The target is the B5 domain of the phenylalanine--tRNA ligase beta subunit from Mycoplasmoides gallisepticum.

Target sequence: EYHQQVKVNYDKIRSLLGSMNYLPDAMIQKSLTDLGFLVEDDLVYVPSYRNDIYNWQDLVEELLKILNINLFQP

Starting nanobody, numbered sequentially along the chain: QVQLQESGGGLVQAGGSLRLSCAASGITSSYLNWAWYRQTPGKQRERIAIITFDGRTEYVDSVKGRFTISRDDAKNTMYLQMNSLIPEDTAVYYCNLKALTSDDVEEFWGRGTQVTVSS

Here is the predicted structure of the unmutated complex.
């Protein structure tokens, strides 16, 4: 069950990650689905149990935390 | 309004060192990625170093091992330590900041500082 739709811009997410290598949309999308979001192209549906996620900034803050762990942890 | 001010550029002999600083004012976000770019006459501006909000750094091959990017979050300042300088490092160096806001990623640029490396 989902309570919010958030539109995302993958180029802007990549720019904030700061990687010298291009991160494909699919990898960003996988990280979002791993966090429990439903992803359809650039629309991200927020599960109803995530009352802390309401807008682009909330979503990206969570995404950046998990991407940092998954991409740069041993 | 966010403003960026570079300092520390100048003339240095080949083999020498120089430290650039970029101070930001007006910053309210804790999710900030900093970068240094440089531009030589007749060429496109290139990104040479990045430091992310969580401290991860990346460099282009041409500066790796010689340049070190760092930041001081308490002062909202980024640094570039440039060692073993060669004439090919001569360029205008630009500070770049990307900040996460409520519905966008905003990008800011400094005015640039000239670094000249003499042989």
């Amino acid at each position: 069950e989902y309570h919010q739709q958030v539109k995302v811009n993958y180029d802007k997410i990549r720019s904030l990650l700061g990687s010298m290598n291009y991160l494909p949309d699919a990898m960003i999308q996988k990280s979002l689905t791993d966090l429990g979001f439903l992803v359809e192209d650039d629309l991200v549906y927020v599960p109803s149990y995530r009352n802390d996620i309401y807008n682009w900034q909330d979503l990206v803050e969570e995404l950046l935390k998990i991407l940092n762990i998954n991409l740069f942890q041993p | 309004q966010v403003q960026l001010q570079e300092s520390g550029g100048g003339l240095v002999q080949a083999g020498g060192s120089l430290r650039l600083s970029c101070a930001a004012s007006g910053i309210t976000s804790s999710y900030l990625n900093w970068a240094w770019y440089r531009q030589t006459p007749g060429k496109q501006r290139e990104r040479i170093a990045i430091i992310t909000f969580d401290g991860r750094t990346e460099y282009v091959d041409s500066v790796k091992g010689r340049f070190t990017i760092s930041r001081d979050d308490a002062k909202n300042t980024m640094y570039l330590q440039m060692n073993s300088l060669i004439p090919e490092d001569t360029a205008v160096y630009y500070c770049n900041l990307k900040a996460l806001t409520s519905d966008d990623v905003e990008e800011f640029w400094g005015r640039g500082t000239q670094v000249t490396v003499s042989s």

Every structure and binding outcome described here comes from computation rather than experiment.

## Variant 1: F53M/D54H/R56L

F53M/D54H/R56L replaces an aromatic ring and two charges in the binder's CDR2. The parent sequence, meaning the best design so far, is at this point the starting nanobody. It has no reliably modelled position on the target, so the old residues have no known partners.

With these mutations in place, the binder is predicted to underperform the parent sequence. Its placement is also uncertain, leaving no contacts to explain the decline.

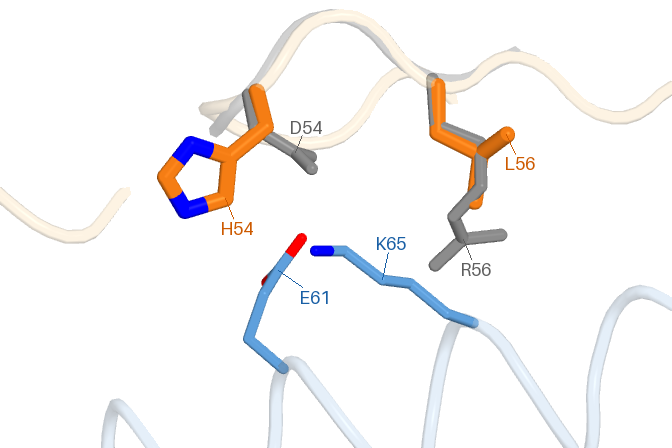
R56L and D54H near target Glu61 and Lys65, with the old binder laid onto the new pose, old side chains in gray, new ones in orange and target residues in blue. Here and below, any dashes link polar atoms that lie close in one sampled model; the text follows the consensus of the predictions, so the two can differ.

## Variant 2: D54N

D54N turns the binder's Asp54, a CDR2 residue with no established contact, into a neutral amide of similar size.

Applied alone, it yields a looser predicted binder and is not kept. The nanobody still finds no dependable binding mode, so the reason is unclear.

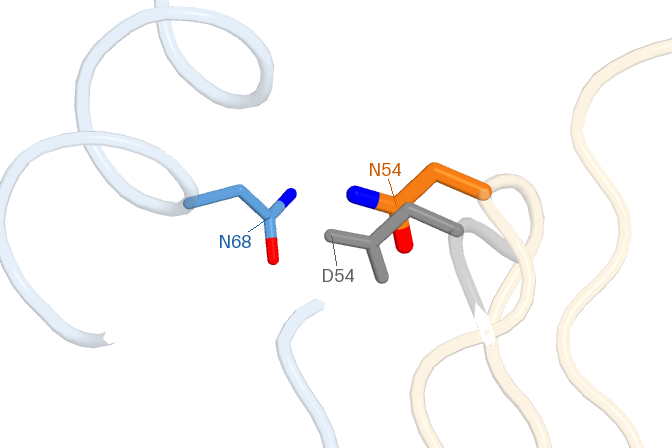
D54N beside target Asn68.

## Variant 3: Y31F

Y31F removes the hydroxyl from the binder's Tyr31 in CDR1, whose partners are undefined.

The mutation spares predicted affinity, and the parent sequence stands. The hydroxyl seems to matter little here, although an unresolved complex says little about its possible role at an interface.

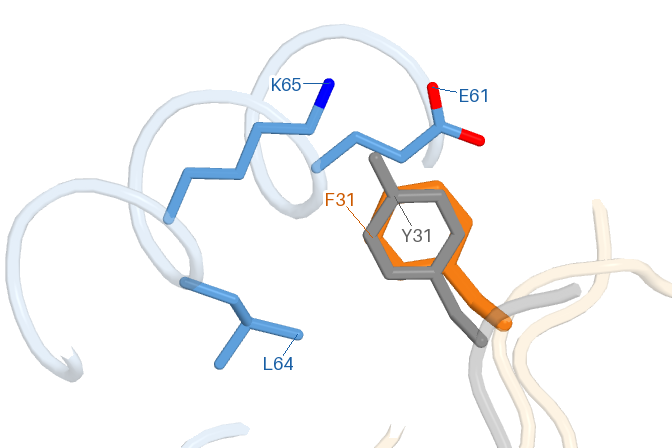
Y31F with target Glu61, Leu64 and Lys65.

## Variant 4: D103R/V105W

In the binder's CDR3, D103R/V105W reverses a charge and replaces a small branched side chain with an indole. Neither old residue has an assignable contact.

As long as this pair is included, the binder is expected to trail the parent sequence. No credible complex emerges, and the effects of charge and bulk cannot be separated.

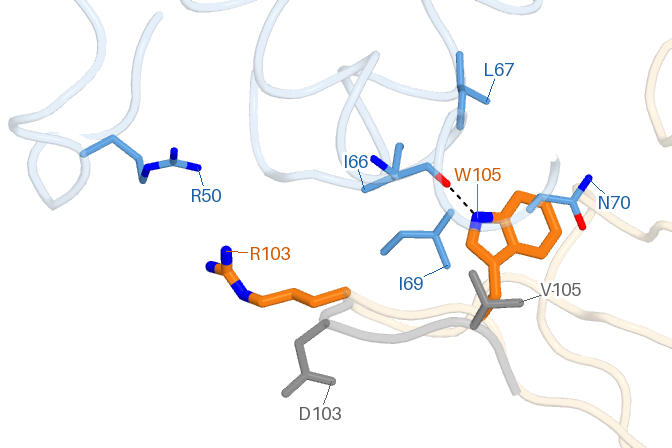
V105W and D103R near target Arg50, Ile66, Leu67, Ile69 and Asn70, with the old binder laid onto the new pose.

## Variant 5: E58K/D104E

E58K/D104E makes the binder's Glu58 in CDR2 positive and lengthens Asp104 in CDR3 by one methylene. What either acid touches is so far unknown.

With both in place, the binder appears in the model to bind less well than the parent sequence. Its orientation remains unsettled, and no structural cause can be given.

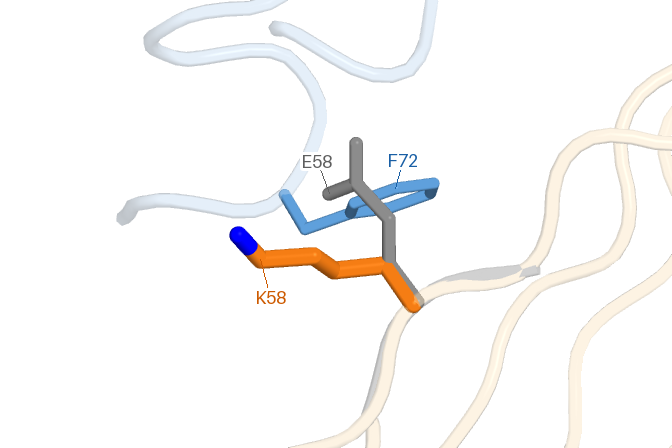
E58K near target Phe72, with the old binder superposed on the new pose.

## Variant 6: D103G

D103G strips the side chain from the binder's Asp103, which has no defined partner in the target.

This yields a looser predicted binder, again without a trustworthy placement. Glycine may make CDR3 more flexible and costlier to order, but no contacts support that inference.

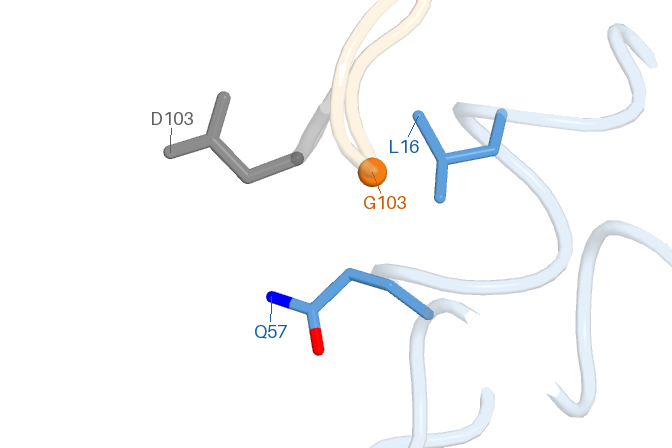
D103G near target Leu16 and Gln57, with the old binder laid onto the new pose.

## Variant 7: N33E/S102D/V105I

N33E/S102D/V105I adds an acid to each of CDR1 and CDR3 and slightly enlarges the binder's Val105. None of the three old residues can be located against the target.

The combination compromises predicted affinity. The complex stays ill defined, and no single mutation can be blamed.

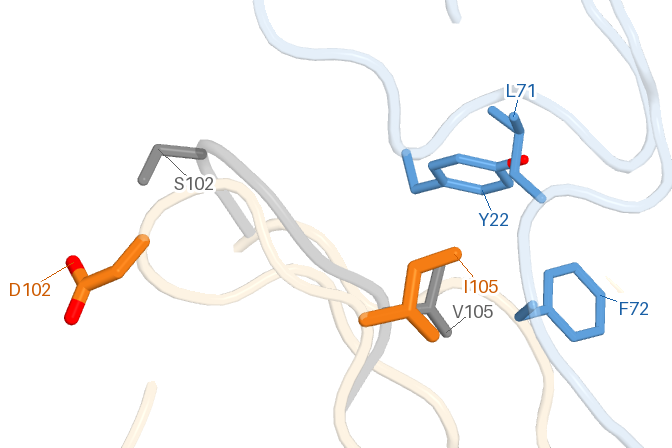
V105I and S102D near target Tyr22, Leu71 and Phe72, with the old binder superposed on the new pose.

## Variant 8: Y31R/L100I

Y31R/L100I exchanges a CDR1 ring for a flexible cation and moves the branch of a CDR3 side chain closer to the backbone. The binder's Tyr31 and Leu100 have no established contacts.

With this pair included, the binder is expected to fall behind the parent sequence. There is no dependable interface from which to read a reason.

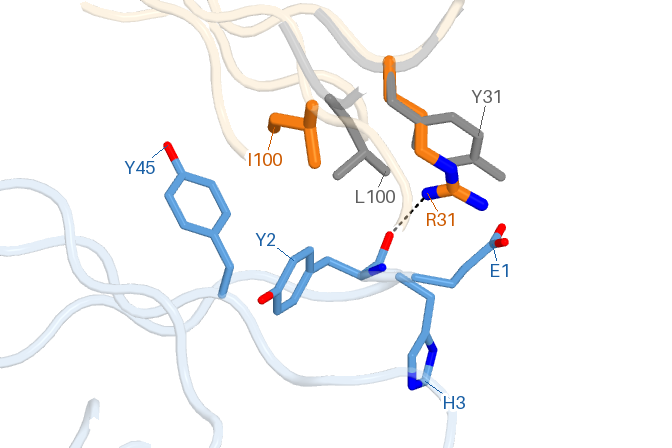
L100I and Y31R near target Glu1, Tyr2, His3 and Tyr45, with the old binder laid onto the new pose.

## Variant 9: T52I/R56K/D104L

T52I/R56K/D104L makes the binder's Thr52 in CDR2 and Asp104 in CDR3 hydrophobic, while keeping the positive charge at position 56. Their original partners are undetermined.

With these in place, the binder is predicted to underperform the parent sequence, which remains the starting nanobody. The added nonpolar surface brings no definite binding mode.

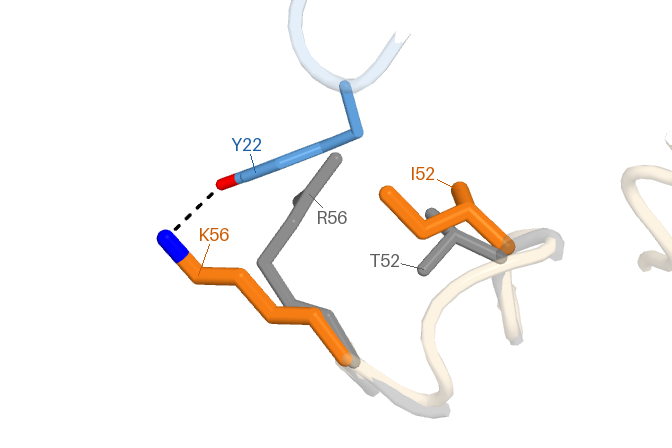
R56K and T52I near target Tyr22, with the old binder superposed on the new pose.

## Variant 10: N33T

N33T replaces the binder's Asn33 in CDR1, which has no known contact, with a shorter, beta-branched residue.

This yields a far tighter predicted binder, which becomes the parent sequence. The nanobody now takes up a well-defined position, with its Thr33 hydrogen bonding to the backbone of target Leu16 and packing against that same helical residue. Threonine offers a hydroxyl and a methyl close to its own backbone, so it plausibly suits a spot where a polar main-chain group lies beside a nonpolar side chain. Because it is the only change, the gain can be assigned to it.

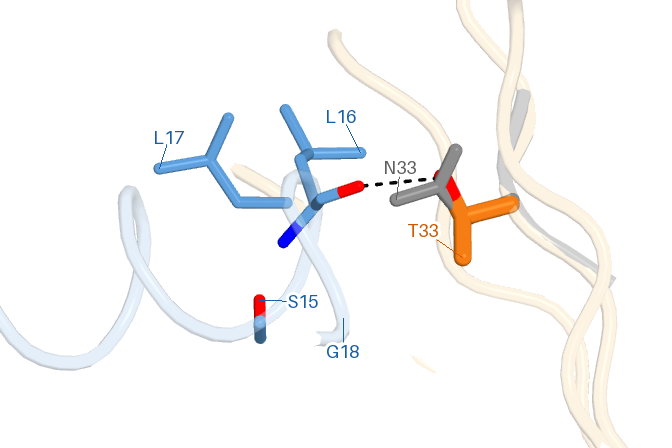
N33T with target Ser15, Leu16, Leu17 and Gly18.

## Variant 11: E58G/Y59W/V105P

E58G/Y59W/V105P alters CDR2 and CDR3. The binder's Glu58 rests against target Ser19 and Met20 and hydrogen bonds to the latter's backbone, while its Tyr59 only grazes that methionine. Its Val105 lies against target Lys12 and Leu16 and uses its backbone to hydrogen bond to the lysine.

The combination severely compromises predicted affinity and is discarded. The defined binding mode disappears. Glycine cannot supply the glutamate's side-chain contacts, and proline restricts the backbone and lacks an amide hydrogen, so either could contribute.

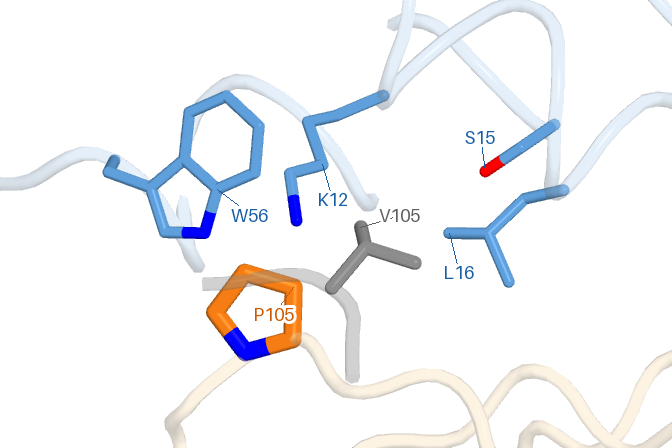
V105P near target Lys12, Ser15, Leu16 and Trp56, with the variant laid onto the earlier design's pose.

## Variant 12: F53Y/S102I

F53Y/S102I adds a hydroxyl to a CDR2 ring and makes a CDR3 residue hydrophobic. The binder's Phe53 sits against target Leu64, and the backbone of its Ser102 hydrogen bonds to target Gln57.

As long as both are included, the binder is expected to outbind the parent sequence, and they are carried forward. Binder Tyr53 touches target Leu16 and Leu17 as well as Leu64, and binder Ile102 forms a backbone-to-backbone hydrogen bond with target Gln57. Meanwhile, the binder's Arg47 loses its contacts with target Gly18 and Met20, and its Ile50 leaves Gly18. Wider coverage of the leucine patch may outweigh those losses, though neither mutation is tested alone.

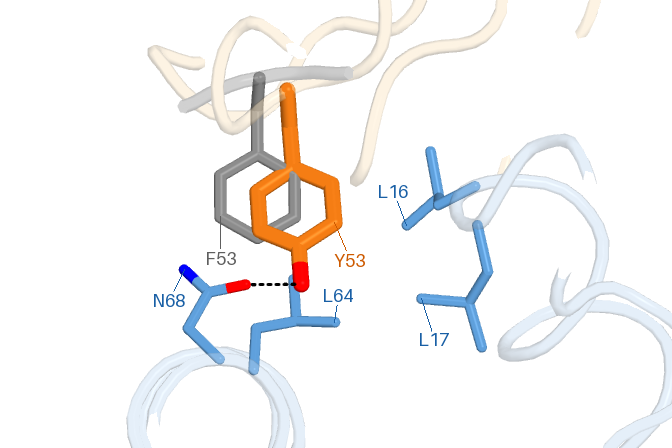
F53Y with target Leu16, Leu17, Leu64 and Asn68.

## Variant 13: K98T/D104L/V105L

K98T/D104L/V105L rewrites part of CDR3. The binder's Lys98 lies against target Ser15. Its Asp104 forms a salt bridge with target Lys12 and a backbone hydrogen bond to target Trp56, while its Val105 still contacts target Lys12 and Leu16.

With these mutations in place, the binder is predicted to fall far short of the parent sequence. It can no longer be placed reliably. Leucine cannot form the salt bridge, which is a plausible cost, but the shorter residue at 98 and the larger one at 105 may also disturb the fit.

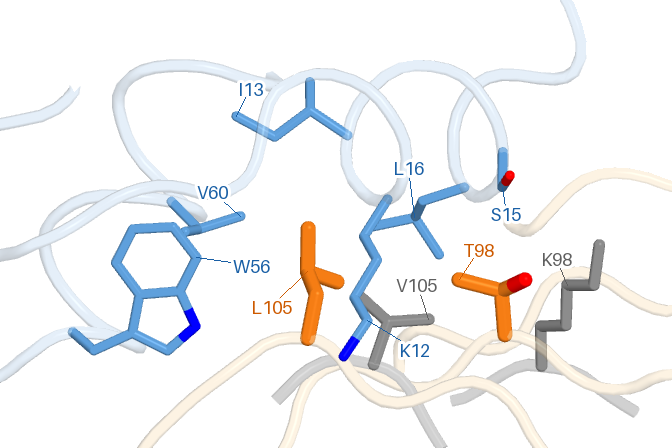
V105L and K98T with target Lys12, Ile13, Ser15, Leu16, Trp56 and Val60.

## Variant 14: L32N/T52L/D54N

L32N/T52L/D54N changes CDR1 and CDR2. The binder's Leu32 has no lasting target contact, its Thr52 just brushes target Leu16, Leu17 and Gly18, and its Asp54 rests against target Asn68.

Together they yield a tighter predicted binder, the new parent sequence. Binder Leu52 packs against target Leu17 and Phe72, as suits a longer hydrophobic side chain. Binder Asn54 adds a hydrogen bond to target Asn68, while Asn32 makes no steady contact.

Elsewhere, binder Thr28 and Ser29 gain hydrogen bonds to target Gln57 and Glu61, respectively, and Ser29 also leans on Gln57. Binder Tyr53 leaves target Leu16 and Leu17, and binder Thr101 loses a backbone hydrogen bond to target Trp56. D54N alone was unfavorable in the starting nanobody, so any benefit from it probably depends on its surroundings. The credit belongs to the set.

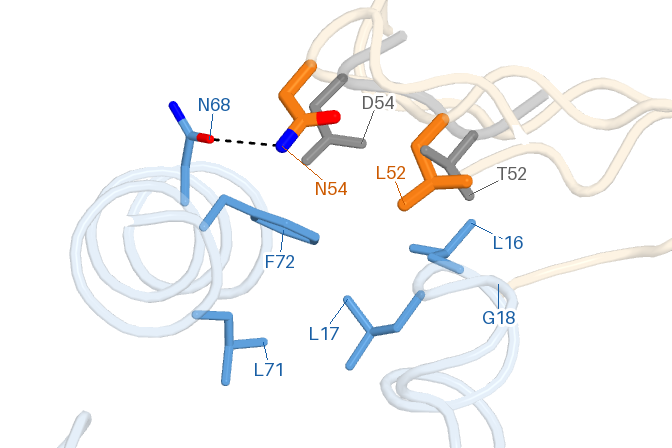
T52L and D54N with target Leu16, Leu17, Gly18, Asn68, Leu71 and Phe72.

## Variant 15: E107D

E107D shortens the binder's Glu107, a CDR3 acid with no persistent target contact.

The mutation leaves predicted affinity about the same and is not adopted. Asp107 also stays clear of the target, which probably explains the tolerance. Binder Tyr53 picks up a contact with target Phe72, without evident benefit.

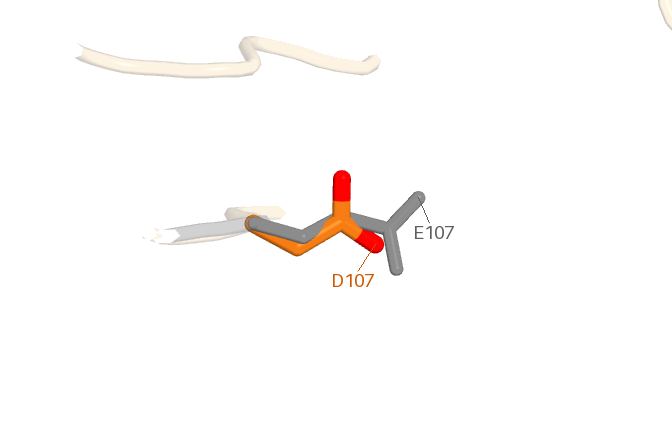
E107D, with no target residue close enough to be drawn.

## Variant 16: Y31W/E58D/D104E

Y31W/E58D/D104E keeps each residue's chemical class but changes its size. The binder's Tyr31 lies across target Glu61, Leu64 and Lys65. Its Glu58 hydrogen bonds to both the side chain and backbone of target Ser19, and its Asp104 pairs with target Lys12.

With this trio included, the binder is expected to bind far more weakly than the parent sequence. Binder Trp31 keeps the same partners, but Asp58 hardly reaches target Ser19, and Glu104 loses the salt bridge while retaining its backbone bond to target Trp56. The binder's Thr28 and Ser29 lose contacts with target Gln57, and its Asn54 stops packing on target Asn68, although its Tyr53 regains target Leu17. The acids appear to need the right length as well as the right charge, though the tryptophan may share the blame.

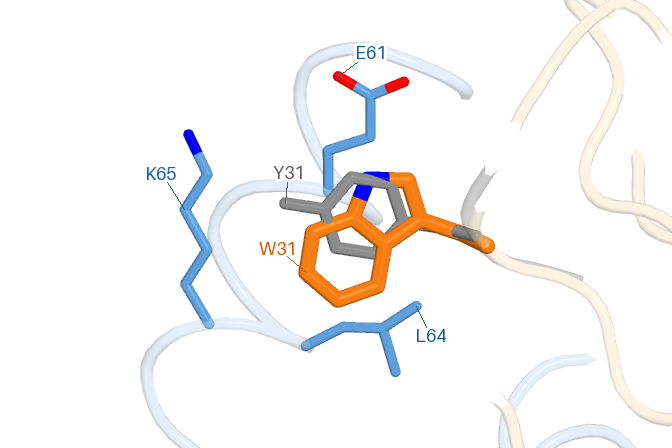
Y31W against target Glu61, Leu64 and Lys65.

## Variant 17: S29P/Y31W/L52H

S29P/Y31W/L52H alters CDR1 and CDR2. The binder's Ser29 touches target Gln57 and hydrogen bonds to Glu61, its Tyr31 covers target Glu61, Leu64 and Lys65, and its Leu52 meets target Leu17 and Phe72.

With these in place, the binder is predicted to underperform the parent sequence by a wide margin. Binder Pro29 has no steady contact, His52 touches target Gly18 instead of the hydrophobic pair, and Trp31 again keeps its partners. Binder Leu100 gains target Leu16, but Thr33 no longer packs there. The hydrogen bonds from binder Thr28 to target Gln57 and from binder Glu58 to the target Ser19 backbone also go.

Losing the serine hydroxyl and the leucine packing could explain the drop. Both Y31W variants also lose the Thr28 bond, so the larger ring may displace CDR1.

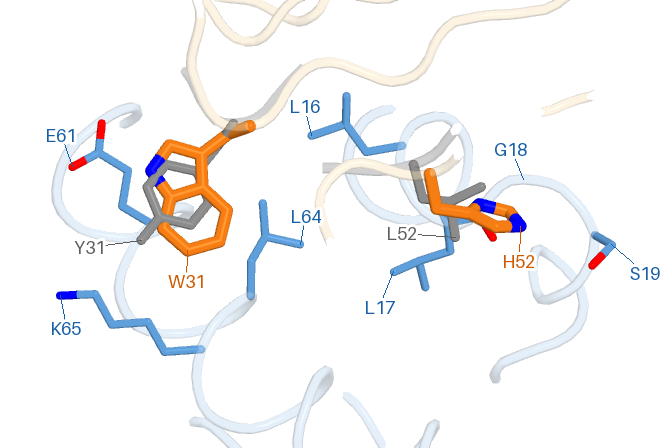
Y31W and L52H with target Leu16, Leu17, Gly18, Ser19, Glu61, Leu64 and Lys65.

## Variant 18: L100F/D103N/V105F

L100F/D103N/V105F puts two rings into CDR3 and removes a charge. The binder's Leu100 nestles against target Trp56, Gln57 and Val60, with a backbone hydrogen bond to Gln57. Its Asp103 only skims target Trp56, and its Val105 contacts target Lys12 and Leu16.

This yields a far looser predicted binder with no reliable placement. The phenylalanines may be too bulky for sites that fit aliphatic side chains, although D103N cannot be excluded as a cause.

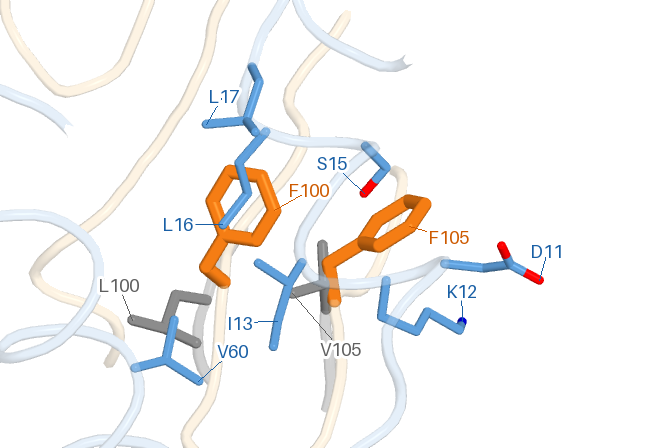
L100F and V105F near target Asp11, Lys12, Ile13, Ser15, Leu16, Leu17 and Val60, with the variant laid onto the earlier design's pose.

## What the target wants from a binder

The best design overall is variant 14, which carries L32N/N33T/T52L/F53Y/D54N/S102I. It has a confidently modelled interface and is predicted to bind far better than the starting nanobody.

Final sequence: QVQLQESGGGLVQAGGSLRLSCAASGITSSYNTWAWYRQTPGKQRERIAIILYNGRTEYVDSVKGRFTISRDDAKNTMYLQMNSLIPEDTAVYYCNLKALTIDDVEEFWGRGTQVTVSS

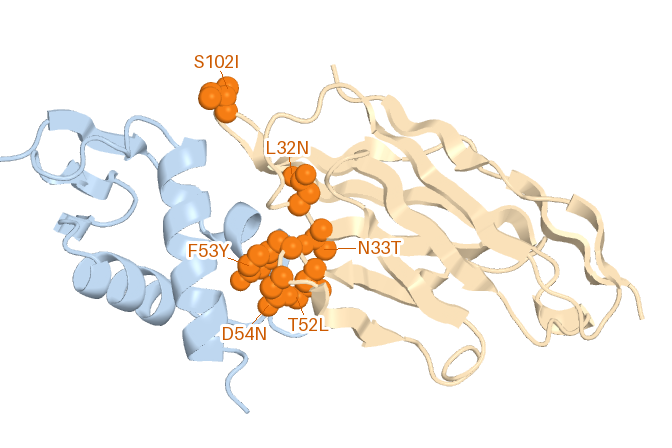
The whole final complex, with the target pale blue, the binder pale orange and side chains that differ from the start as orange spheres.

The predictions favor a binder that covers a largely helical, hydrophobic surface and meets the polar groups around it. The clearest preference is for threonine at binder position 33, which both packs on target Leu16 and bonds to its backbone.

The evidence elsewhere comes mostly from combined mutations. Aliphatic side chains suit binder positions 52, 100 and 105: Leu52 against target Leu17 and Phe72, Leu100 against target Trp56 and Val60, and Val105 against target Lys12 and Leu16. Binder Tyr31 and Tyr53 lay their rings against target Leu64, and Tyr53 also bonds to its backbone. Binder Ile102 packs on target Asn55 and Gln57, Arg56 on target Phe72, and Lys98 on target Ser15.

The polar contacts appear to depend on reach. The model favors small hydroxyl residues at binder positions 28 and 29 for target Gln57 and Glu61, asparagine at 54 for target Asn68, glutamate at 58 for target Ser19, and aspartate at 104 for target Lys12. Backbone hydrogen bonds from CDR3 to target Lys12, Trp56 and Gln57 complete the interface.

The predictions disfavor combinations that resize or remove the acids at binder positions 58 and 104, put proline at 29 or 105, enlarge the residues at 31, 100 or 105, or replace Leu52 with histidine. Even a conservative substitution deserves caution where the existing side chain already meets its partner.